Scientist: Our target is a SnoaL-like domain-containing protein from Capnocytophaga. The site lies mainly on its strands, facing two helices of a 79-residue minibinder.

Target sequence: MANSVMWLGTEEKIFDKLPFEAKNWTVLDEYFYLSDYAGNSVADFDKLIALFSEDITMLSADGSQMKGKTAVISFFKQFFERNKTTKHLWETIKVAENTLETHWAVSEKRKDGTFFAFKGKDTAKLNSEGKICYLKVEFL

Starting binder: MSKERRRRILIEKVEFFLEARRENPNLSPGREESLYAFLGRKLRKANRELGFTKEELRYLRELFRRAGLERLFDRYLGV

A model of the two together, with the target as the first chain:
């Protein structure tokens, strides 16, 4: 029996996640997991962007609306550009058939040497392909 | 699968969060409390599921003490 199957890599990601089991891993869990690594890996960046639909609508915490993958790419490039290191902790719940809600905290060490920490909440809606087609970000 | 590795990863994240608190004391007390209460709840859940060692709990308590959050640690971890 071959032991070089792709799902072993997926299980390794799950090992890096706090006590939540693989059976509960949603697209938002993948998003928050990748957000700490995608700034240093083209492969992880591509995986992160692939979680979104082409027609994604993203609402930022300041109320601005961004549409399309180009906006998502720009958002994450800015996030990675300002930060040297980030760590996220989060908890995702399903609040409706196609709607996920994640409560999160992030701690940022920025490249200019300053530190920030935020608590927030994301609400994501998924399309029929399971991709994020709507993402609302709120600071709490 | 390893409980030890999962505990180590969480401890390293907590270290990183508490460093931010020490370096940025100007955060709103209300928002700060919500964030660090979330940390406490995650640690409590992890302790129940993974079982921090006495050494790990003593280390975590010291990290919280240095960040001015010893009472919050005691509230969630019961020590």

Colleague: Every structure here, like every gain, loss or neutral effect, is a computational estimate rather than a measurement. Each mutant changes the best binder so far, which we call the template.

Scientist: F16I and F17L change helix 1, where F16 touches target T85 through K87, S107 and K109, and F17 touches K87, L89 and A105 through S107. Which is predicted to bind more tightly, mutant or template?

Colleague: The template, by far. The binder shifts, with I16 keeping only target K87 and L17 only S107. One or both rings probably supply coverage that these replacements cannot.

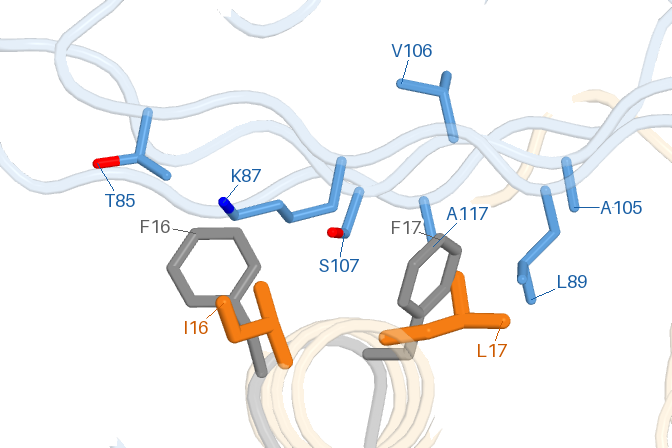
F16I and F17L near target K87, L89 and S107, with old side chains gray, new ones orange and target residues blue. Dashes in these pictures mark polar contacts in a single prediction; only those that persist from model to model count as bonds in the text.

Scientist: In helix 1, L10 grazes target L89 and E19 rests on F115. Do L10G and E19P cost us any binding?

Colleague: Yes, predicted binding drops. G10 has no stable contact, while P19 still meets target F115. Glycine and proline both tend to destabilize helices, which may explain the loss.

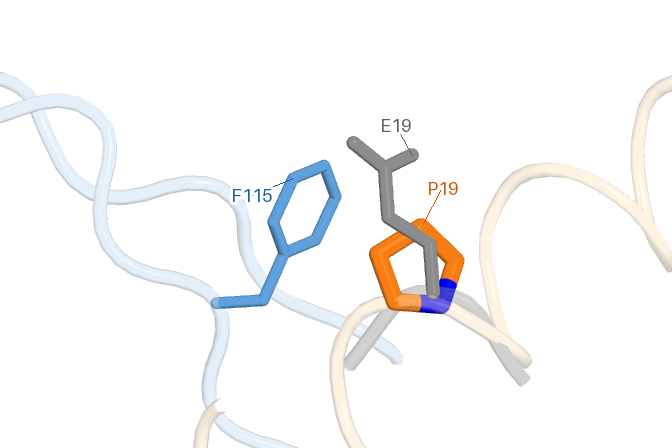
E19P beside target F115.

Scientist: Helix 1's F16 lies against target T85 through K87, S107 and K109, and A20 against F115. Could F16L with A20T give a tighter hold?

Colleague: Yes, a tighter predicted hold, and this becomes the template. L16 keeps those partners except K109, while T20 hydrogen-bonds to target S107 and covers F115 through A117. Fuller packing at position 20 may help, though neither change is isolated.

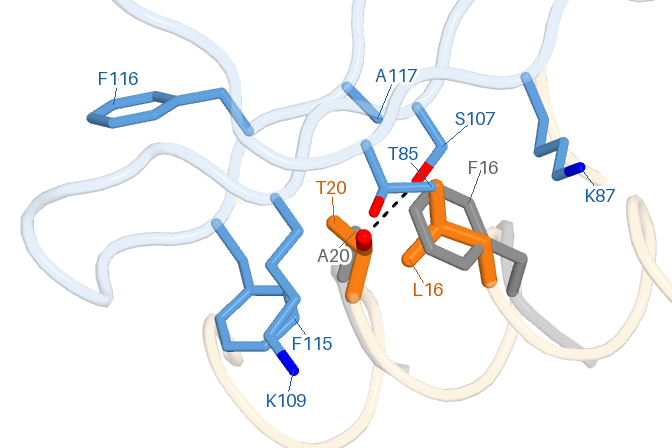
F16L and A20T near target K87, S107 and F115 through A117.

Scientist: Binder M1 has no stable contact, E19 meets target K109 and F115, and helix 2's L39 meets L89. How does the M1L, E19Q, L39I mutant fare?

Colleague: About equally in the prediction, so the template stays. Q19 keeps target F115 without the K109 salt bridge, I39 only brushes L89, and L1 remains free. That salt bridge seems dispensable.

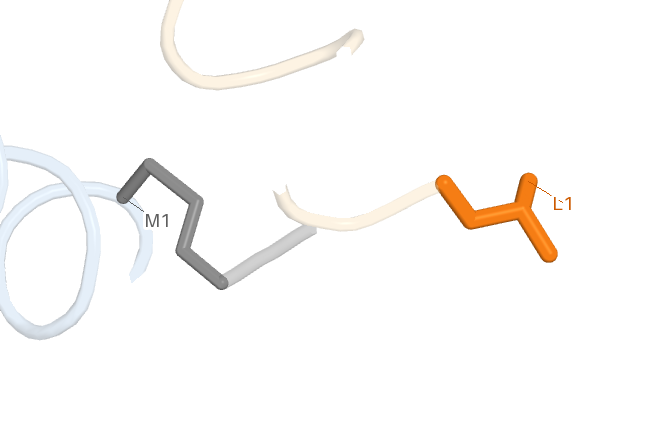
M1L, with the old binder overlaid on the new pose and no target residue close enough to draw.

Scientist: Binder L16 touches target T85 through K87 and S107. In helix 2, R31 and K45 hydrogen-bond to the backbones of target L140 and D16, respectively. Is the L16W, R31Q, K45R mutant worse at binding?

Colleague: Yes, it is predicted to be worse. W16 reaches target K109 and R45 pairs with E91, but Q31 loses the L140 bond. The bulky tryptophan may displace helix 1, which sheds other contacts.

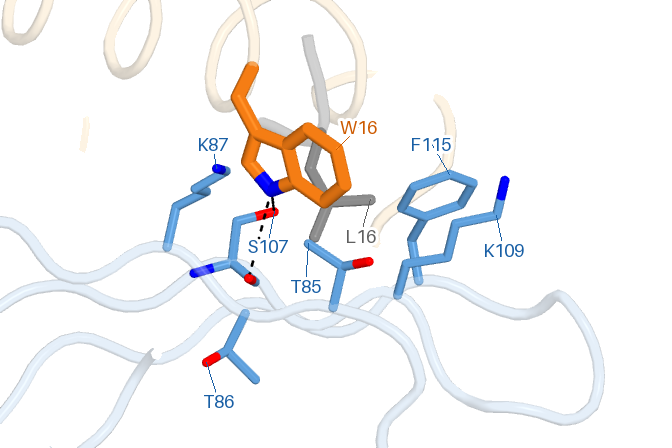
L16W near target T85, K87, S107 and K109.

Scientist: Binder M1 is free, helix 1's I9 touches target F20, and helix 2's S34 grazes K119. Do M1H, I9F and S34Y raise, lower or preserve binding?

Colleague: They lower predicted binding. The pose shifts, with F9 reaching target F15 and Y37, and Y34 meeting K119 and L140. These contacts don't explain the decline.

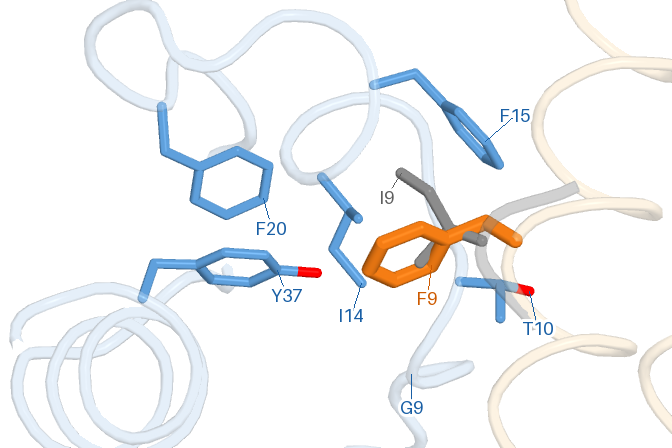
I9F near target F15, F20 and Y37.

Scientist: Helix 1's K13 lies along target K87 and L89 and bonds to H88's backbone, while helix 2's L50 has no stable partner. With K13P and L50V, which binds more tightly, mutant or template?

Colleague: The template, by a large predicted margin. P13 still touches target K87 and L89, but loses the hydrogen bond and probably distorts the helix.

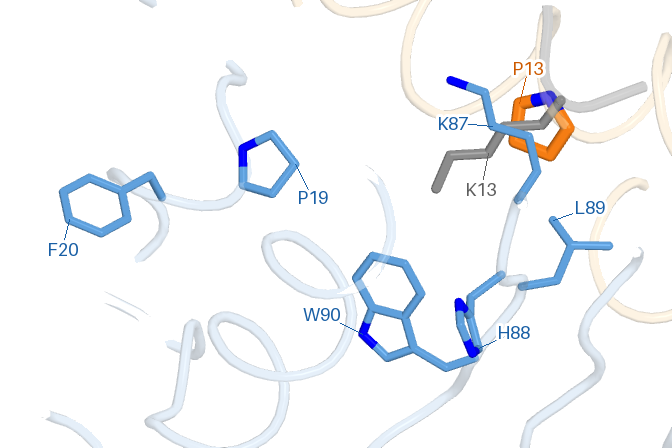
K13P near target K87, H88 and L89.

Scientist: In helix 2, L35 touches target A117 and F118, L39 touches L89, and E49 grazes L18. Do L35I, L39F and E49S cost us anything?

Colleague: Yes, a great deal of predicted binding. I35 adds target K119, F39 stays on L89, and S49 brushes F20. The larger ring might crowd the interface, but the contacts reveal no clear cause.

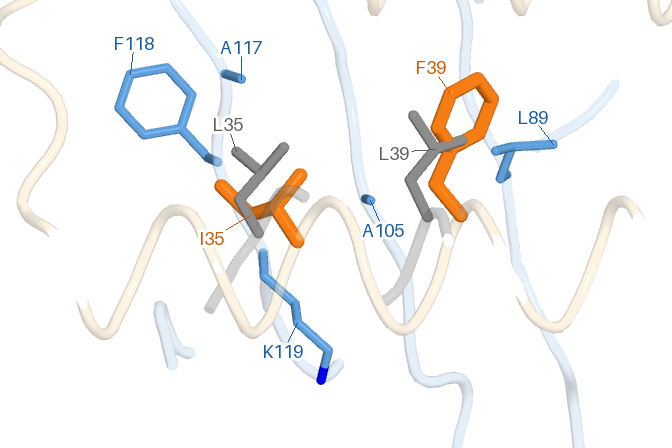
L35I and L39F near target L89 and A117 through K119.

Scientist: Helix 1's E12 grazes target K87, and helix 2's F38 nestles against L89, W90, W104, A105 and K119. Could E12D with F38L tighten the hold?

Colleague: No, the modelled hold is far looser. D12 still grazes target K87, but L38 meets W7 and F15 instead of its old partners. The ring probably anchors helix 2 on the strands.

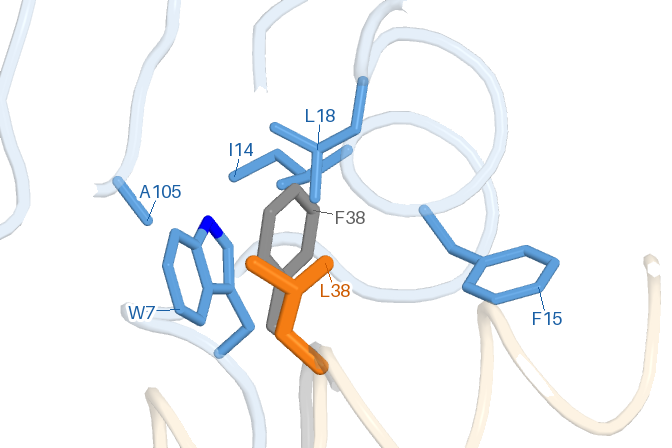
F38L near target W7, F15 and A105, with the old binder overlaid on the new pose.

Scientist: Helix 1's E19, T20 and E23 all touch target F115, with E19 also pairing with K109 and T20 bonding to S107. How does the E19D, T20M, E23W mutant fare?

Colleague: Far worse, by prediction. D19 disengages, M20 loses the hydrogen bond, and W23 stays on target F115. Binder L35 also leaves target A117 and F118, so the added bulk may spoil the fit.

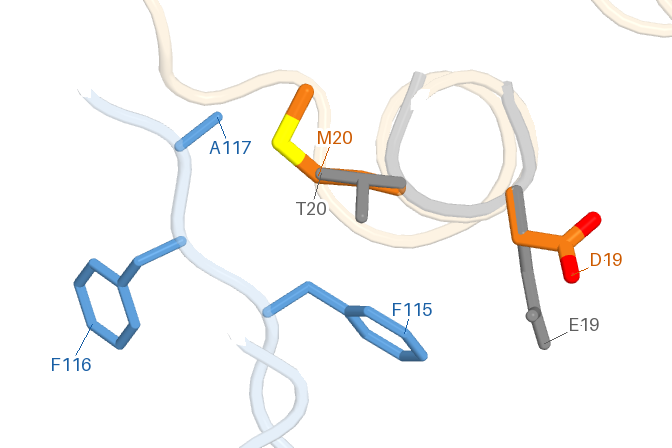
T20M and E19D near target F115 through A117, with the old binder overlaid on the new pose.

Scientist: Binder L10 grazes target L89, L35 touches A117 and F118, and helix 2's R41 is free. Is the L10M, L35I, R41K mutant worse at binding?

Colleague: No, it is predicted to be better and becomes the template. M10 settles on target L89, I35 adds K119, and K41 stays free. Binder E12 also gains a salt bridge to target K87. Closer packing may help, though no change earns sole credit. The earlier loss with L35I now seems to involve L39F or E49S.

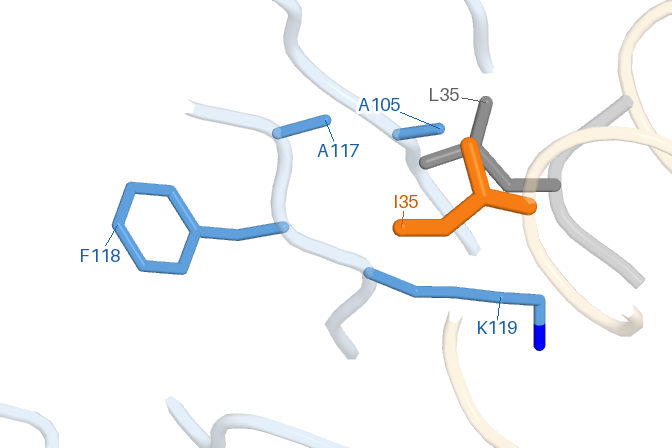
L35I near target A105 and A117 through K119.

Scientist: Binder L16 covers target T85 through K87 and S107, E23 touches F115, and E49 is now free. Do L16N, E23V and E49V raise, lower or preserve binding?

Colleague: They sharply lower computed binding. V23 keeps target F115 and V49 finds F15. N16 hydrogen-bonds to target S107 but gives up T85 and T86, suggesting that a polar bond cannot replace leucine's packing.

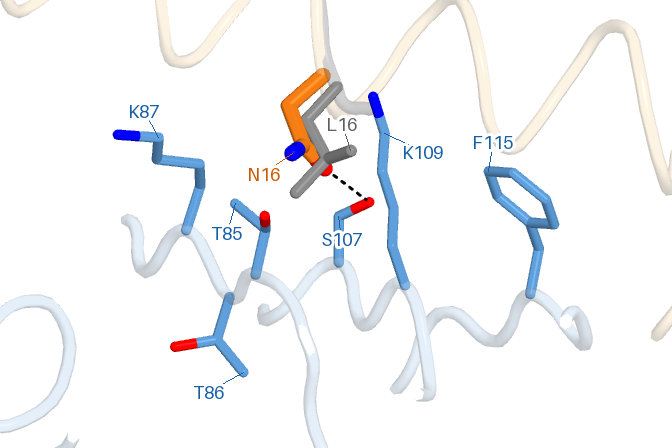
L16N near target T85 through K87 and S107.

Scientist: Binder K13 and R31 bond to the backbones of target H88 and L140, respectively, and E23 touches F115. Compare the K13A, E23F, R31N mutant with the template: which binds more tightly?

Colleague: The template is predicted to. F23 keeps target F115, but A13 touches only K87 and N31 merely brushes L140. The shorter side chains probably cannot reach those backbone partners.

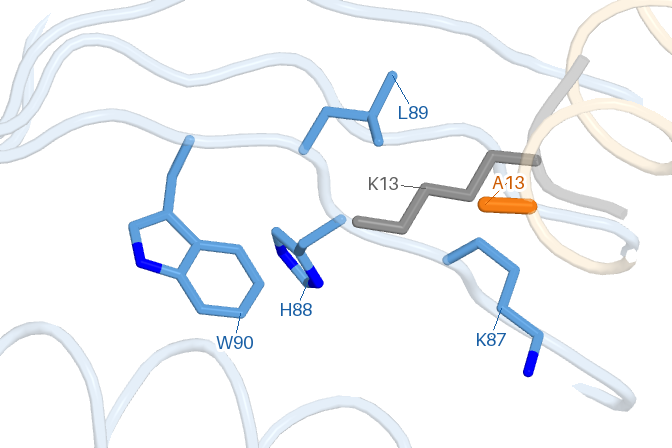
K13A near target K87 through W90.

Scientist: In helix 1, K3 is free, while T20 bonds to target S107 and covers F115 through A117. Do K3R and T20V cost us any binding?

Colleague: No, predicted binding holds, and the template stays. R3 is free, and V20 fits against the same residues without the hydrogen bond. A compact, branched shape seems to matter more than the hydroxyl.

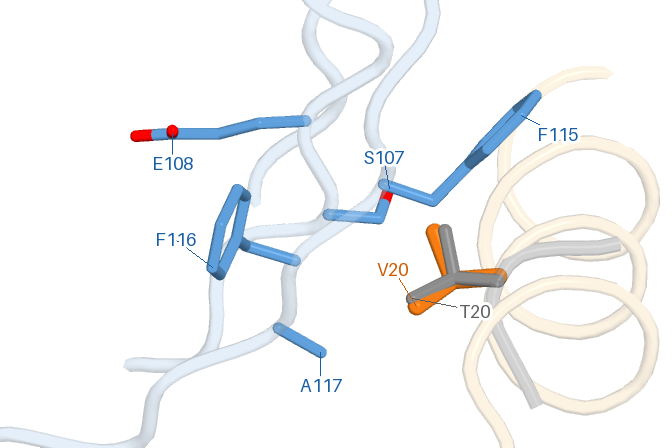
T20V near target S107 and F115 through A117.

Scientist: Binder K13 lies along target K87 through L89, and I35 along A117 through K119. Could K13W with I35W give a tighter hold?

Colleague: No, a much looser one is expected. W13 loses the bond to target H88, and W35 reaches A105 while binder F17 loses target A105 and V106. The large rings probably push the binder out of position.

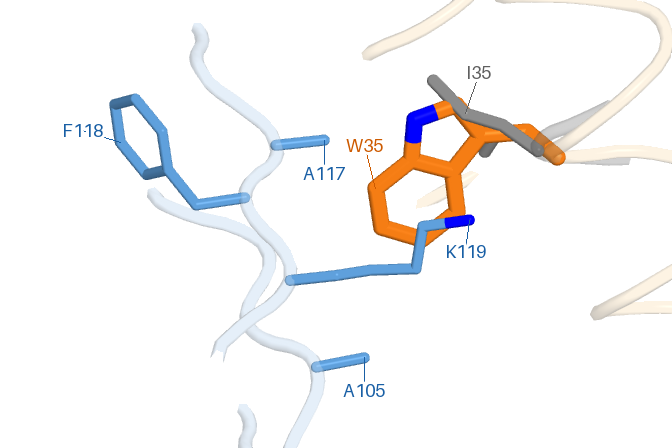
I35W near target A105 and A117 through K119, with the old binder overlaid on the new pose.

Scientist: Binder M1 now grazes target F15, L18 and Y33, helix 1's R6 grazes E21, and T20 meets S107 and F115 through A117. How does the M1V, R6V, T20M mutant fare?

Colleague: Far worse in the prediction. V1 touches target K17 and V6 touches L18, while M20 loses F116 and the S107 bond. Both mutants with M20 suffer, suggesting that it is too long, though neither isolates it.

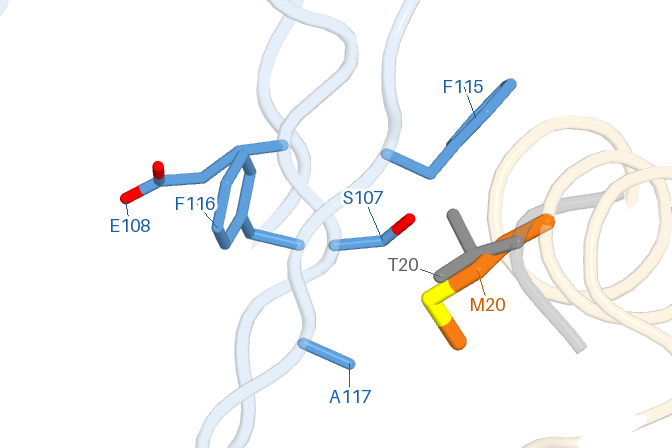
T20M near target S107 and F115 through A117.

Scientist: Helix 1's R5 and helix 2's E49 have no stable target partners. Is the R5E, E49A mutant worse at binding?

Colleague: No, it is computed to be equivalent, so the template stays. Neither new residue engages the target, which probably explains the tie, although binder K45 gains a salt bridge to target E91.

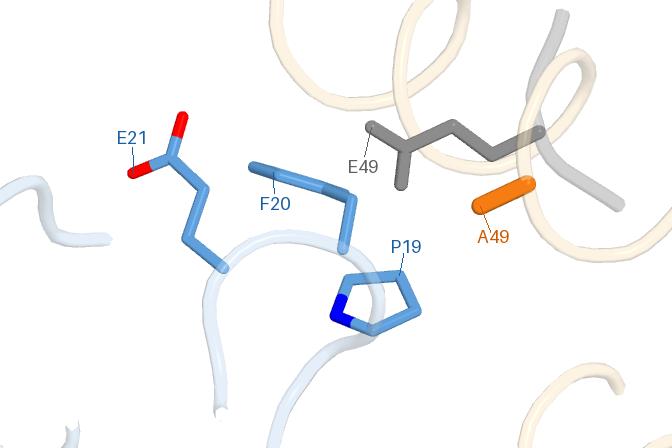
E49A near target P19, F20 and E21.

Scientist: Like binder R5, helix 2's E32 and R48 lack lasting target contacts. Do R5E, E32T and R48E raise, lower or preserve binding?

Colleague: They preserve predicted binding and are not carried forward. The pose shifts, but all remain free of the target, so their charges appear to matter little.

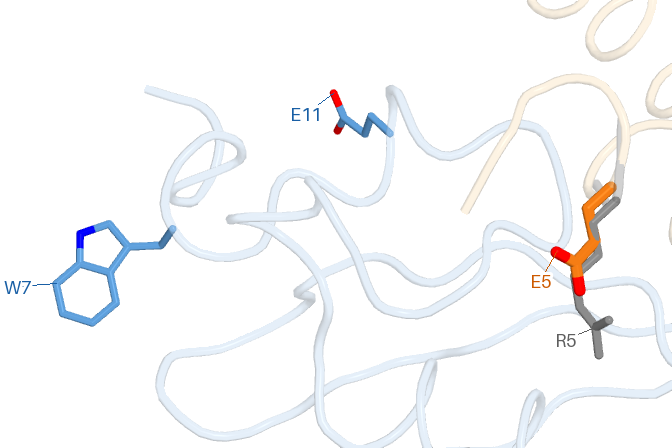
R5E with target W7 and E11.

Scientist: Which design is best overall?

Colleague: The one carrying L10M, F16L, A20T, L35I and R41K, which is predicted to bind far better than the start, with a confidently modelled interface.

Final binder: MSKERRRRIMIEKVELFLETRRENPNLSPGREESIYAFLGKKLRKANRELGFTKEELRYLRELFRRAGLERLFDRYLGV

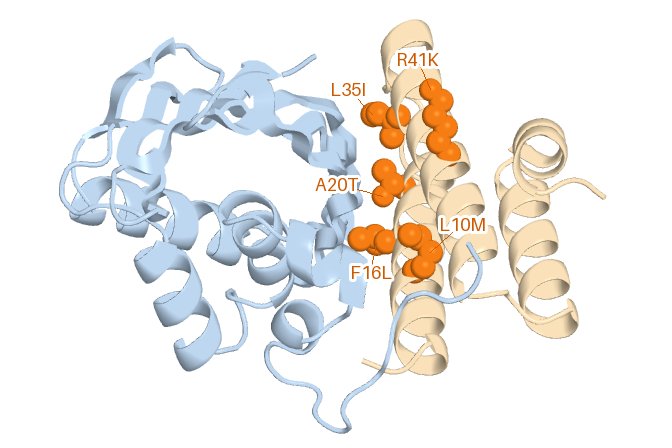
The final complex, with the target pale blue, the binder pale orange and side chains that differ from the start as orange spheres.

Scientist: What does this target want from a binder?

Colleague: The predictions favor closely fitted, mostly nonpolar packing across its strands. That means aromatic F17 and F38 over target L89 and A105, leucine at binder position 16, and compact threonine or valine at 20. Binder M10 and L39 also rest on target L89, and I35 on A117 through K119. Long, basic side chains at binder positions 13 and 31 reach the target's backbone at H88 and L140.

Positions away from the interface tolerate charge changes. Although the changes come in groups, the predictions argue against proline or glycine in helix 1, shrinking 13, 17 or 38, asparagine at 16, methionine at 20, and tryptophan at 13, 16 or 35.